Target, a bacterial zinc ribbon domain-containing protein: MGRKCQSCGMPLAKDENGGGSNKDGSTSTLYCSLCYQNGVFLHPDFSAKDMQDYCVEQLTKRGMPRFMAWIFTRGIPSLDRWKIAES

Starting binder, a 116-residue nanobody: QVQLVESGGGLVQPRGSLRLSCAASGFTFKYHAMSWYRQAPGKEREMVSTILTNGDITNYSDSVKGRFTISRDNAKNTVYLHMNSLKPEDTAVYYCNAPSLLGEPWGQGTQVTVSS

Here is the predicted structure of the unmutated complex.
Amino acid sequence: MGRKCQSCGMPLAKDENGGGSNKDGSTSTLYCSLCYQNGVFLHPDFSAKDMQDYCVEQLTKRGMPRFMAWIFTRGIPSLDRWKIAES
Amino acid sequence: QVQLVESGGGLVQPRGSLRLSCAASGFTFKYHAMSWYRQAPGKEREMVSTILTNGDITNYSDSVKGRFTISRDNAKNTVYLHMNSLKPEDTAVYYCNAPSLLGEPWGQGTQVTVSS
């Protein structure tokens, strides 16, 4: 299945590590290695908007025009990381 | 262009202190966790510590715990490693790194030598 990182939207199949790392050393099935290591997010204080801005920078650095990078990141707030409320 | 430039290394006596700096450019520094690594002669590169975007610190290796402190200054695009109570075993080339950065570059590092 074409699963994507529930933090940033990157396809997990494109992650060289197959996913981020959990605290016990196993591979995450939800988050990529650029977002999630040792059971924590590398950017724990991000909002969905911060993640969008970060991803636009990464995509434009790889050559995508900025307006297209902006379009491709509009779905980030719908990913599981950003929809889970802590109570 | 992404650049990470380590500095502040040198020769120091045992129980001495040093502050290492890593100046970052070419990316938005505040979006990235930052790590220090070190590599002693004949050994594999090892993680020393990581500081997250919010300033939380997730790792210290057992060999440096209580003696080294990682910190960051987002206004200066710089991460620091404050090293106290230095031992000959701390002799290594020290590198900084941004694990969430695509293309993950390594700088030349800064040499720390603790005399025996």

The site combines target loops, including L34 and V40 to F46, with a helical face running from D50 to R62. At the start, binder CDR1 sets Y31 and H32 against target Y54, CDR2 lies along target L42 to D45, and CDR3 reaches target L34, L42, Y54 and Q58. Numbering is sequential along each chain and follows no antibody scheme. All structures and effects on binding are computed estimates, presumably sensible but never measured. The parent sequence is the best design so far.

## Variant 1: H32Y

Entry H32Y — predicted effect: favorable for binding. Binder H32 in CDR1 rests against target Y54. Tyrosine keeps that packing and adds a hydrogen bond to target E57, plausibly because its hydroxyl reaches farther than the histidine ring can. Binder S100 also gains contact with target L34 and a backbone hydrogen bond to target Q58. H32Y joins the parent sequence.

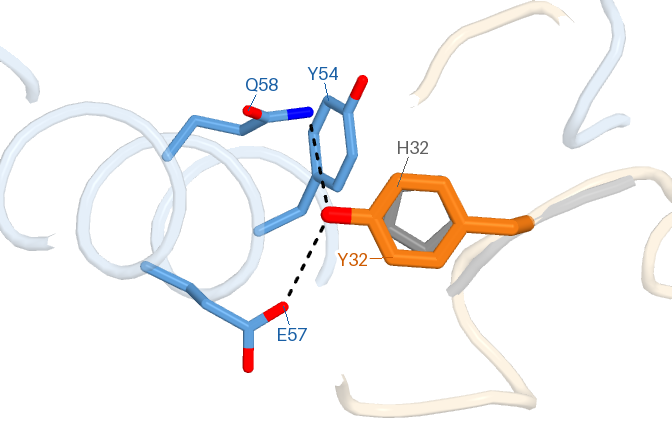
H32Y beside target Y54, E57 and Q58, with the old side chain gray, the new one orange and target residues blue. Each close-up shows one of several predicted models, with close polar atoms joined by dashes; the text counts only contacts that most of the models share.

## Variant 2: F27Y/Y31T

The F27Y/Y31T pair severely compromises predicted affinity. In the parent sequence, binder F27 only grazes target E57, while binder Y31 lies against target F46, D53 and Y54. The variant has no reliable pose. Trading a broad ring for a small threonine is the likelier cause, though the edits are not separated. Neither is kept.

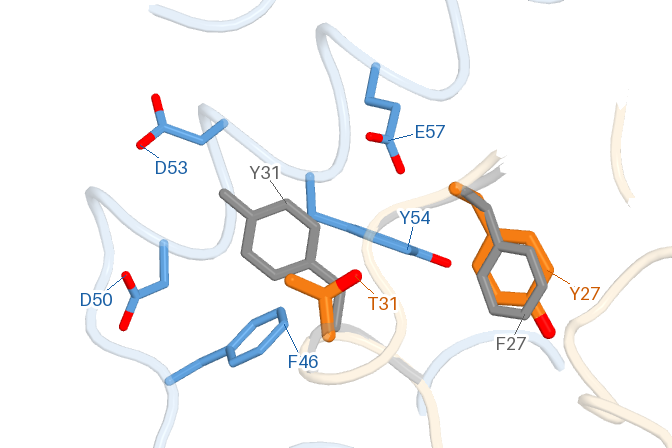
F27Y/Y31T laid onto the parent's pose, with target F46, D50, D53, Y54 and E57.

## Variant 3: Y31F/N54D

Bottom line on Y31F/N54D: much poorer predicted binding. Binder Y31 starts against target F46, D53 and Y54, and binder N54 in CDR2 against target P44 and D45. The variant cannot be placed with confidence. Y31F removes only a hydroxyl, whereas N54D puts a negative charge beside target D45, so repulsion is a reasonable suspicion. The parent sequence stands.

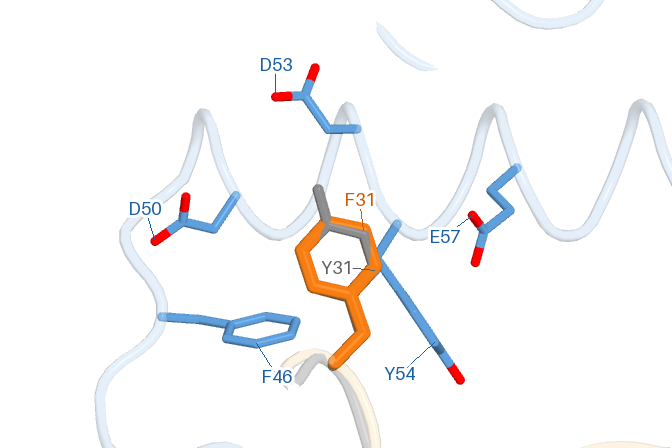
Y31F among target F46, D50, D53, Y54 and E57.

## Variant 4: Y31L/A33M

Entry Y31L/A33M — computed effect: strongly unfavorable for binding. Leucine removes the binder's aromatic ring from target F46, D53 and Y54, and methionine lengthens a side chain that already meets target L42 as alanine. No trustworthy pose emerges. Lost ring packing, crowding or both could be responsible, and the pair is dropped.

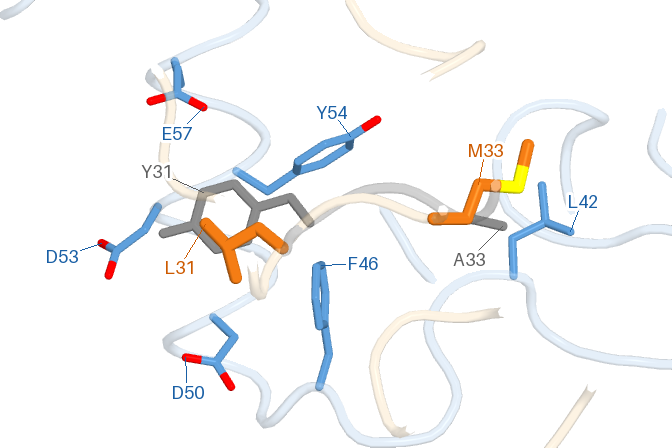
Y31L/A33M with target L42, F46, D50, D53, Y54 and E57.

## Variant 5: K30R/P99L

The K30R/P99L pair boosts predicted affinity. Binder K30 has no steady partner, and arginine there brushes target F46 and D50. In CDR3, binder P99 by now only skims target L34 and Q37, whereas leucine settles against target L42, a good hydrophobic match. Binder S100 gains a hydrogen bond to the backbone of target L34, while binder L102 loses its packing on that residue. The credit cannot be divided, and both edits enter the parent sequence.

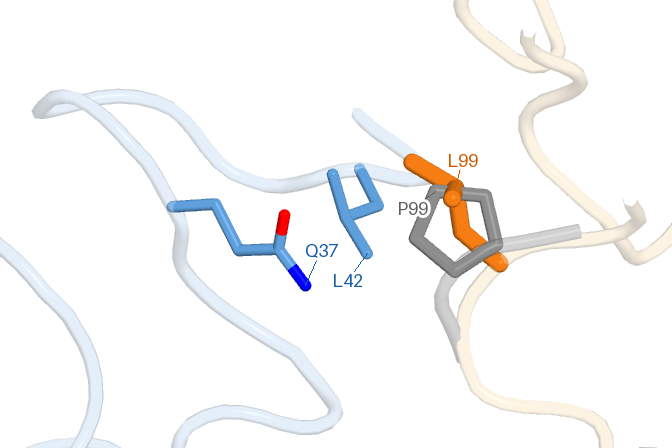
P99L near target Q37 and L42.

## Variant 6: Y31F/L102F

Bottom line on Y31F/L102F: improved predicted binding. Binder F31 covers target F46, D53 and Y54 as tyrosine does, so the hydroxyl looks dispensable. Binder L102 leans on target R62. Phenylalanine there spans target K61 and R62, probably along their aliphatic stems, and makes a backbone hydrogen bond to target Q58.

Both edits are carried forward. The new contacts arise at binder position 102, although neither edit is tested alone. Tolerance of Y31F here also strengthens the suspicion against N54D in variant 3.

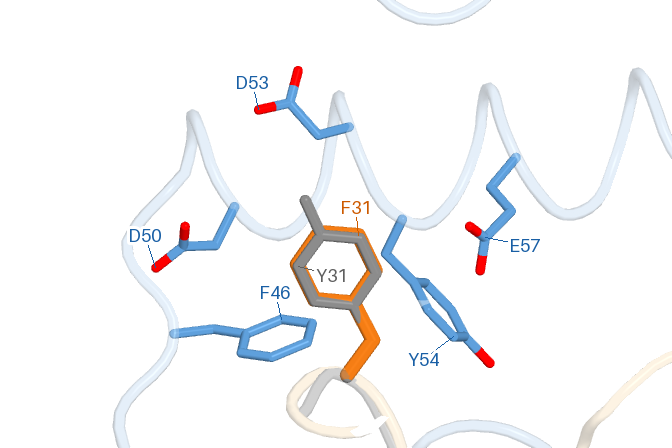
Y31F with target F46, D50, D53, Y54 and E57.

## Variant 7: Y32S/N59H

Entry Y32S/N59H — predicted effect: highly unfavorable for binding. Binder Y32 packs against target Y54 and Q58 and hydrogen-bonds to target E57, while binder N59 has only a glancing contact with target N38. The variant finds no dependable placement. Serine is probably too short to do the tyrosine's work, though N59H may contribute. The parent sequence is unchanged.

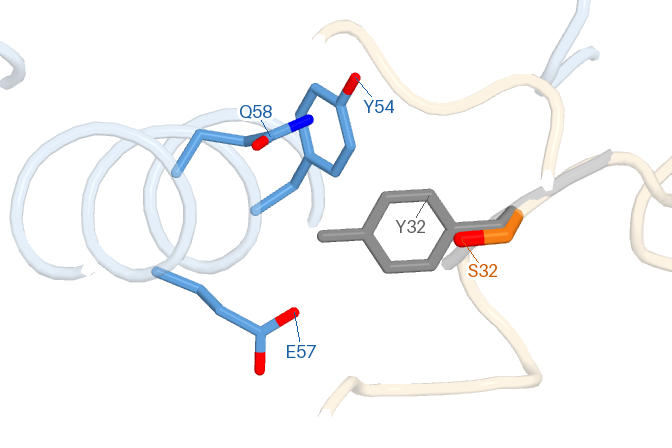
Y32S overlaid on the parent's pose, with target Y54, E57 and Q58.

## Variant 8: F27K/Y32R

The F27K/Y32R pair is expected to compromise affinity badly. Binder F27 lightly touches target E57 and K61, and binder Y32 engages target Y54, E57 and Q58. Arginine could in principle pair with target E57, yet no convincing complex results. It may be a poor substitute for the ring, or lysine may unsettle CDR1 and bring like charge near target K61. Both edits are discarded.

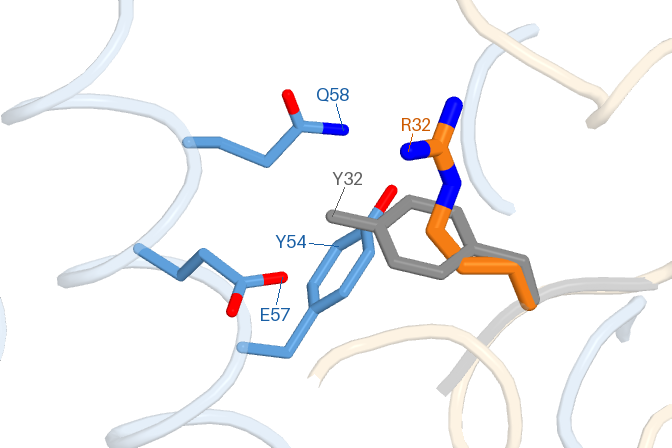
Y32R laid onto the parent's pose, beside target Y54, E57 and Q58.

## Variant 9: F31W

Bottom line on F31W: far poorer modelled binding. Tryptophan retains the phenylalanine's contacts with target F46, D53 and Y54 and extends to target E57. However, binder R30 loses the salt bridge it makes with target D50 in the parent sequence, and binder L101 and F102 both come off target K61. The larger ring seems to fit at the cost of shifting other parts of the interface. Binder F31 stays.

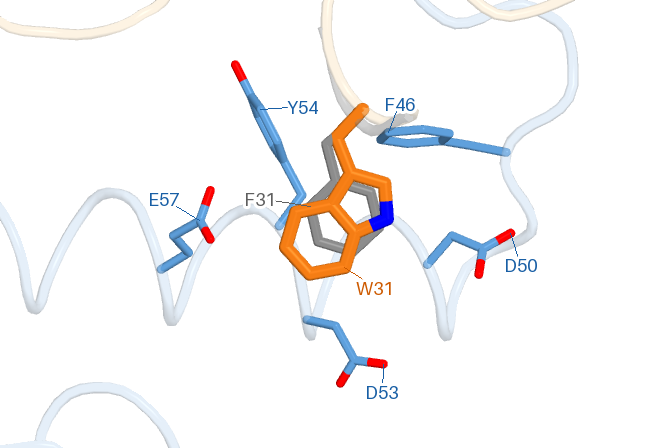
F31W against target F46, D50, D53, Y54 and E57.

## Variant 10: F31I

Entry F31I — computed effect: strongly unfavorable for binding. With isoleucine replacing the ring that lies on target F46, D53 and Y54, the pose becomes uncertain. This single edit suggests that hydrophobicity is not enough: the patch appears to need a flat, six-membered ring. That reading also fits the variants carrying threonine, leucine or tryptophan here. The edit is dropped.

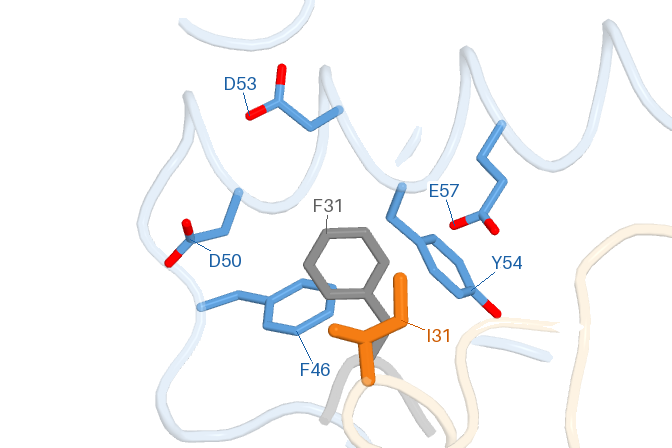
F31I among target F46, D50, D53, Y54 and E57.

## Variant 11: Y32V/T58N

The Y32V/T58N pair compromises predicted affinity. Valine gives up the tyrosine's hold on target E57 and Q58 and scarcely reaches target Y54. Binder T58 grazes target V40, whereas asparagine hydrogen-bonds to target N38 and the backbone of target Q37. Binder L101 gains contacts with target Y54 and Q58, but binder R30 loses its salt bridge and binder S100 lets go of target L34. The new contacts apparently do not repay the losses, and neither edit is kept.

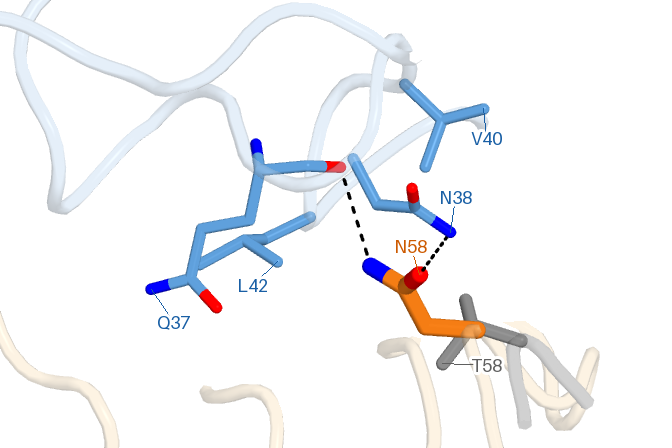
T58N near target Q37, N38, V40 and L42.

## Variant 12: L101M

Bottom line on L101M: predicted binding is essentially unaffected. Binder L101 rests on target K61, while methionine merely brushes target Q58. Hydrogen bonds reshuffle: binder Y32 gains one to target Q58, the backbone of binder S100 switches from target Q58 to Y54, and binder G26 loses its bond to target K61. These changes seem to cancel, and the parent sequence keeps leucine.

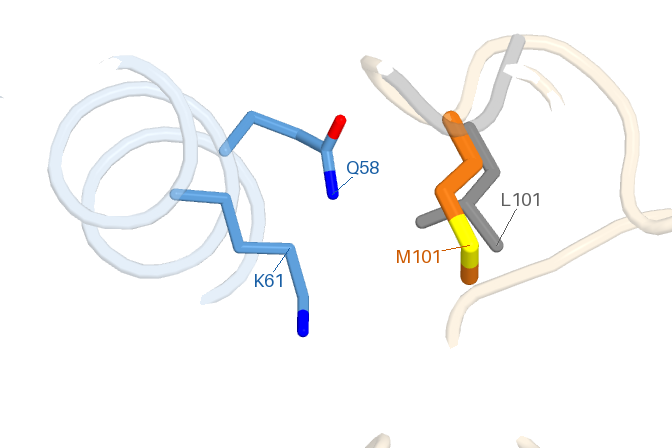
L101M beside target Q58 and K61.

## Variant 13: L52F

Entry L52F — predicted effect: very unfavorable for binding. Binder L52 in CDR2 sits on target L42 and P44. Phenylalanine adds target V40 and F41, and binder I57 now meets target P44. Yet packing is lost between binder Y32 and target Q58, binder N54 and target P44, and binder L99 and target L42. The added bulk may pry these established contacts apart. The edit is not retained.

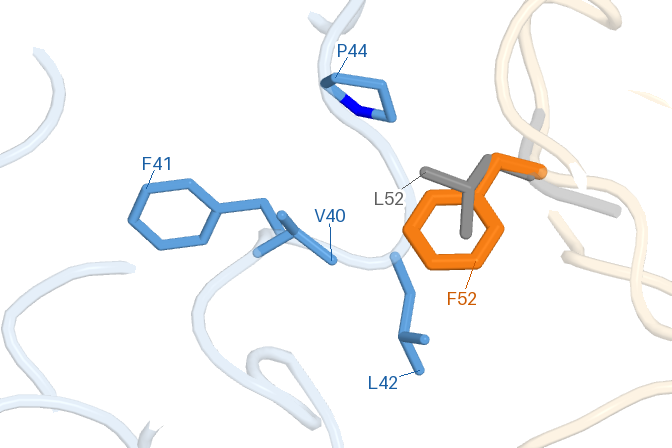
L52F with target V40, F41, L42 and P44.

## Variant 14: S100L

The S100L edit lowers computed affinity. Leucine preserves the packing on target L34 and the backbone hydrogen bond to target Q58, but has no hydroxyl to bond with the backbone of target L34. Binder G26, Y32 and A33 also lose contacts with target K61, Q58 and L42, respectively. Both the missing hydroxyl and the extra volume may matter. Serine stays.

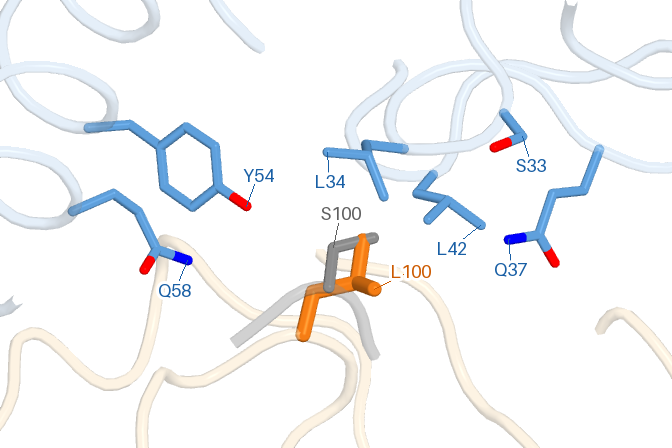
S100L amid target S33, L34, Q37, L42, Y54 and Q58.

## Variant 15: R30H/S100N

Bottom line on R30H/S100N: much poorer expected binding. Histidine, shorter than arginine and mostly uncharged, forfeits the salt bridge to target D50 and only skims target F46. Asparagine reproduces the serine's contacts with target L34 and Q58. Elsewhere, binder Y32 and F102 lose contacts with target Q58 and binder A33 leaves target L42, while binder I57 gains target P44. The broken salt bridge is a plausible cause, but so is crowding by asparagine. The pair is dropped.

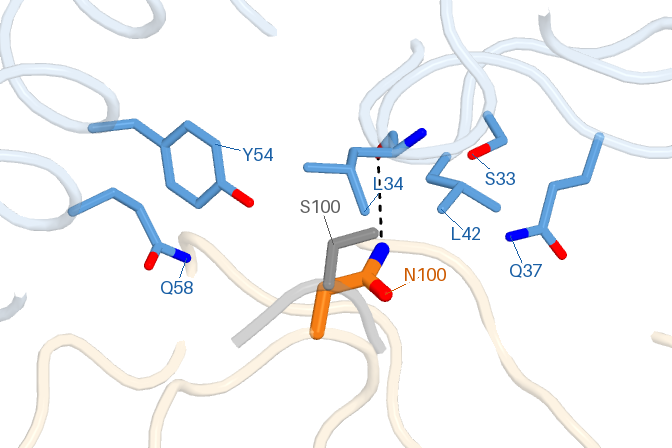
S100N amid target S33, L34, Q37, L42, Y54 and Q58.

## Variant 16: A33M/T53R

Entry A33M/T53R — modelled effect: strongly unfavorable for binding. Binder A33 touches target L42. Binder T53 bonds backbone to backbone with that residue, lies against target H43 and hydrogen-bonds to target D45. The variant yields no reliable pose. Long side chains probably do not fit where the chains run so close, even with an acidic partner available for arginine. A33M appears in variant 4 too, but is never isolated. The parent sequence stands.

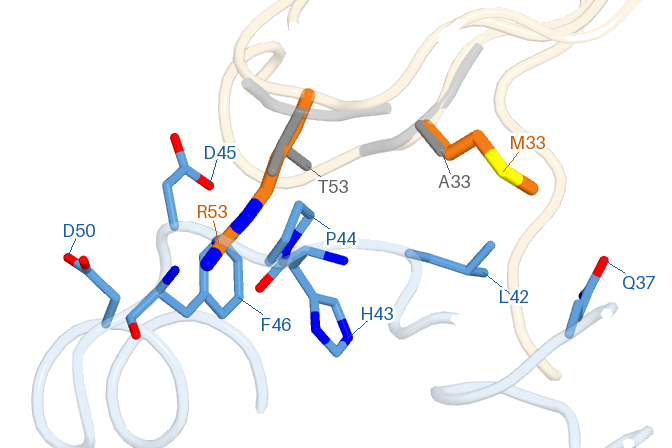
A33M/T53R overlaid on the parent's pose, with target Q37, L42, H43, P44, D45, F46 and D50.

## Variant 17: T28N/Y32W

The T28N/Y32W pair sharply compromises predicted affinity. Binder T28 hydrogen-bonds to target E57 through both backbone and side chain, and binder Y32 bonds to the same glutamate while packing against target Y54 and Q58. The variant cannot be positioned with confidence. Reshaping both side chains may spoil the geometry around target E57, and neither edit is kept.

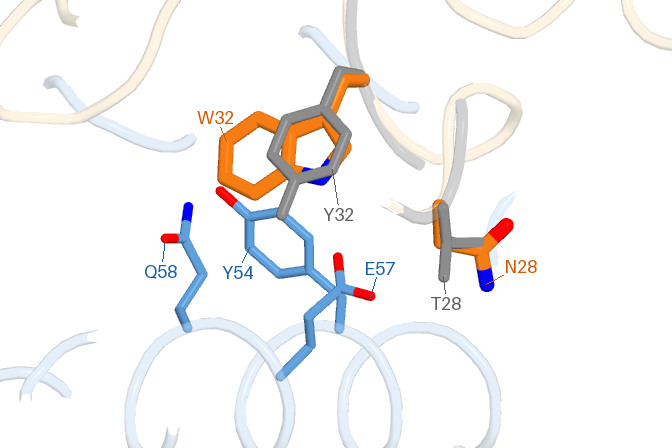
T28N/Y32W laid onto the parent's pose, with target Y54, E57 and Q58.

## The resulting design

The best design overall is variant 6, which carries K30R/Y31F/H32Y/P99L/L102F. It is predicted to bind far better than the starting nanobody, and its interface is modelled with confidence.

Final sequence: QVQLVESGGGLVQPRGSLRLSCAASGFTFRFYAMSWYRQAPGKEREMVSTILTNGDITNYSDSVKGRFTISRDNAKNTVYLHMNSLKPEDTAVYYCNALSLFGEPWGQGTQVTVSS

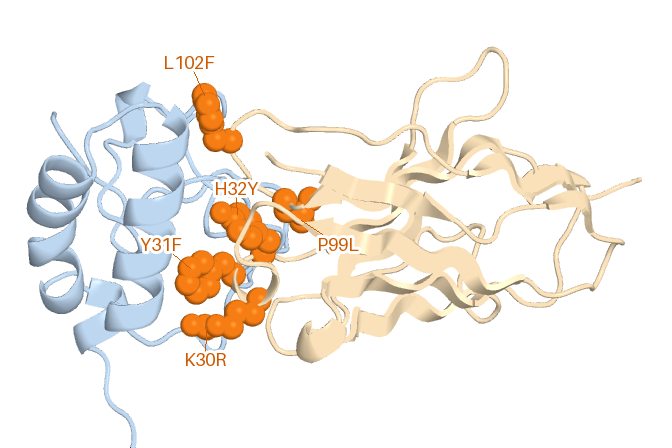
The whole final complex, with the target pale blue, the binder pale orange and the side chains that differ from the start as orange spheres.

## What this target wants

Along the target helix, the predictions favor neighboring aromatic rings in CDR1: phenylalanine or tyrosine at binder position 31, against target F46, D53 and Y54, and tyrosine at position 32, which combines packing with a hydrogen bond to target E57. Polar contacts flank them, from binder T28 to target E57 and from binder R30 to target D50.

Around target L42 and P44, they favor compact or aliphatic side chains, namely binder A33, L52, T53 and L99, with uncharged binder N54 beside target D45. In CDR3, the preference is for serine at binder position 100, bonding to the backbone of target L34, and phenylalanine at 102, across target K61 and R62. Binder position 101 accepts leucine or methionine. Several of these preferences rest on paired edits and are correspondingly less certain.

The predictions argue against removing or enlarging either ring at binder positions 31 and 32, and against adding bulk at 52 or 100. More tentatively, they disfavor long side chains at 33 and 53 and a negative charge at 54. As F31W and L52F illustrate, a larger residue can touch more of this target and still lower predicted affinity, apparently by displacing contacts elsewhere.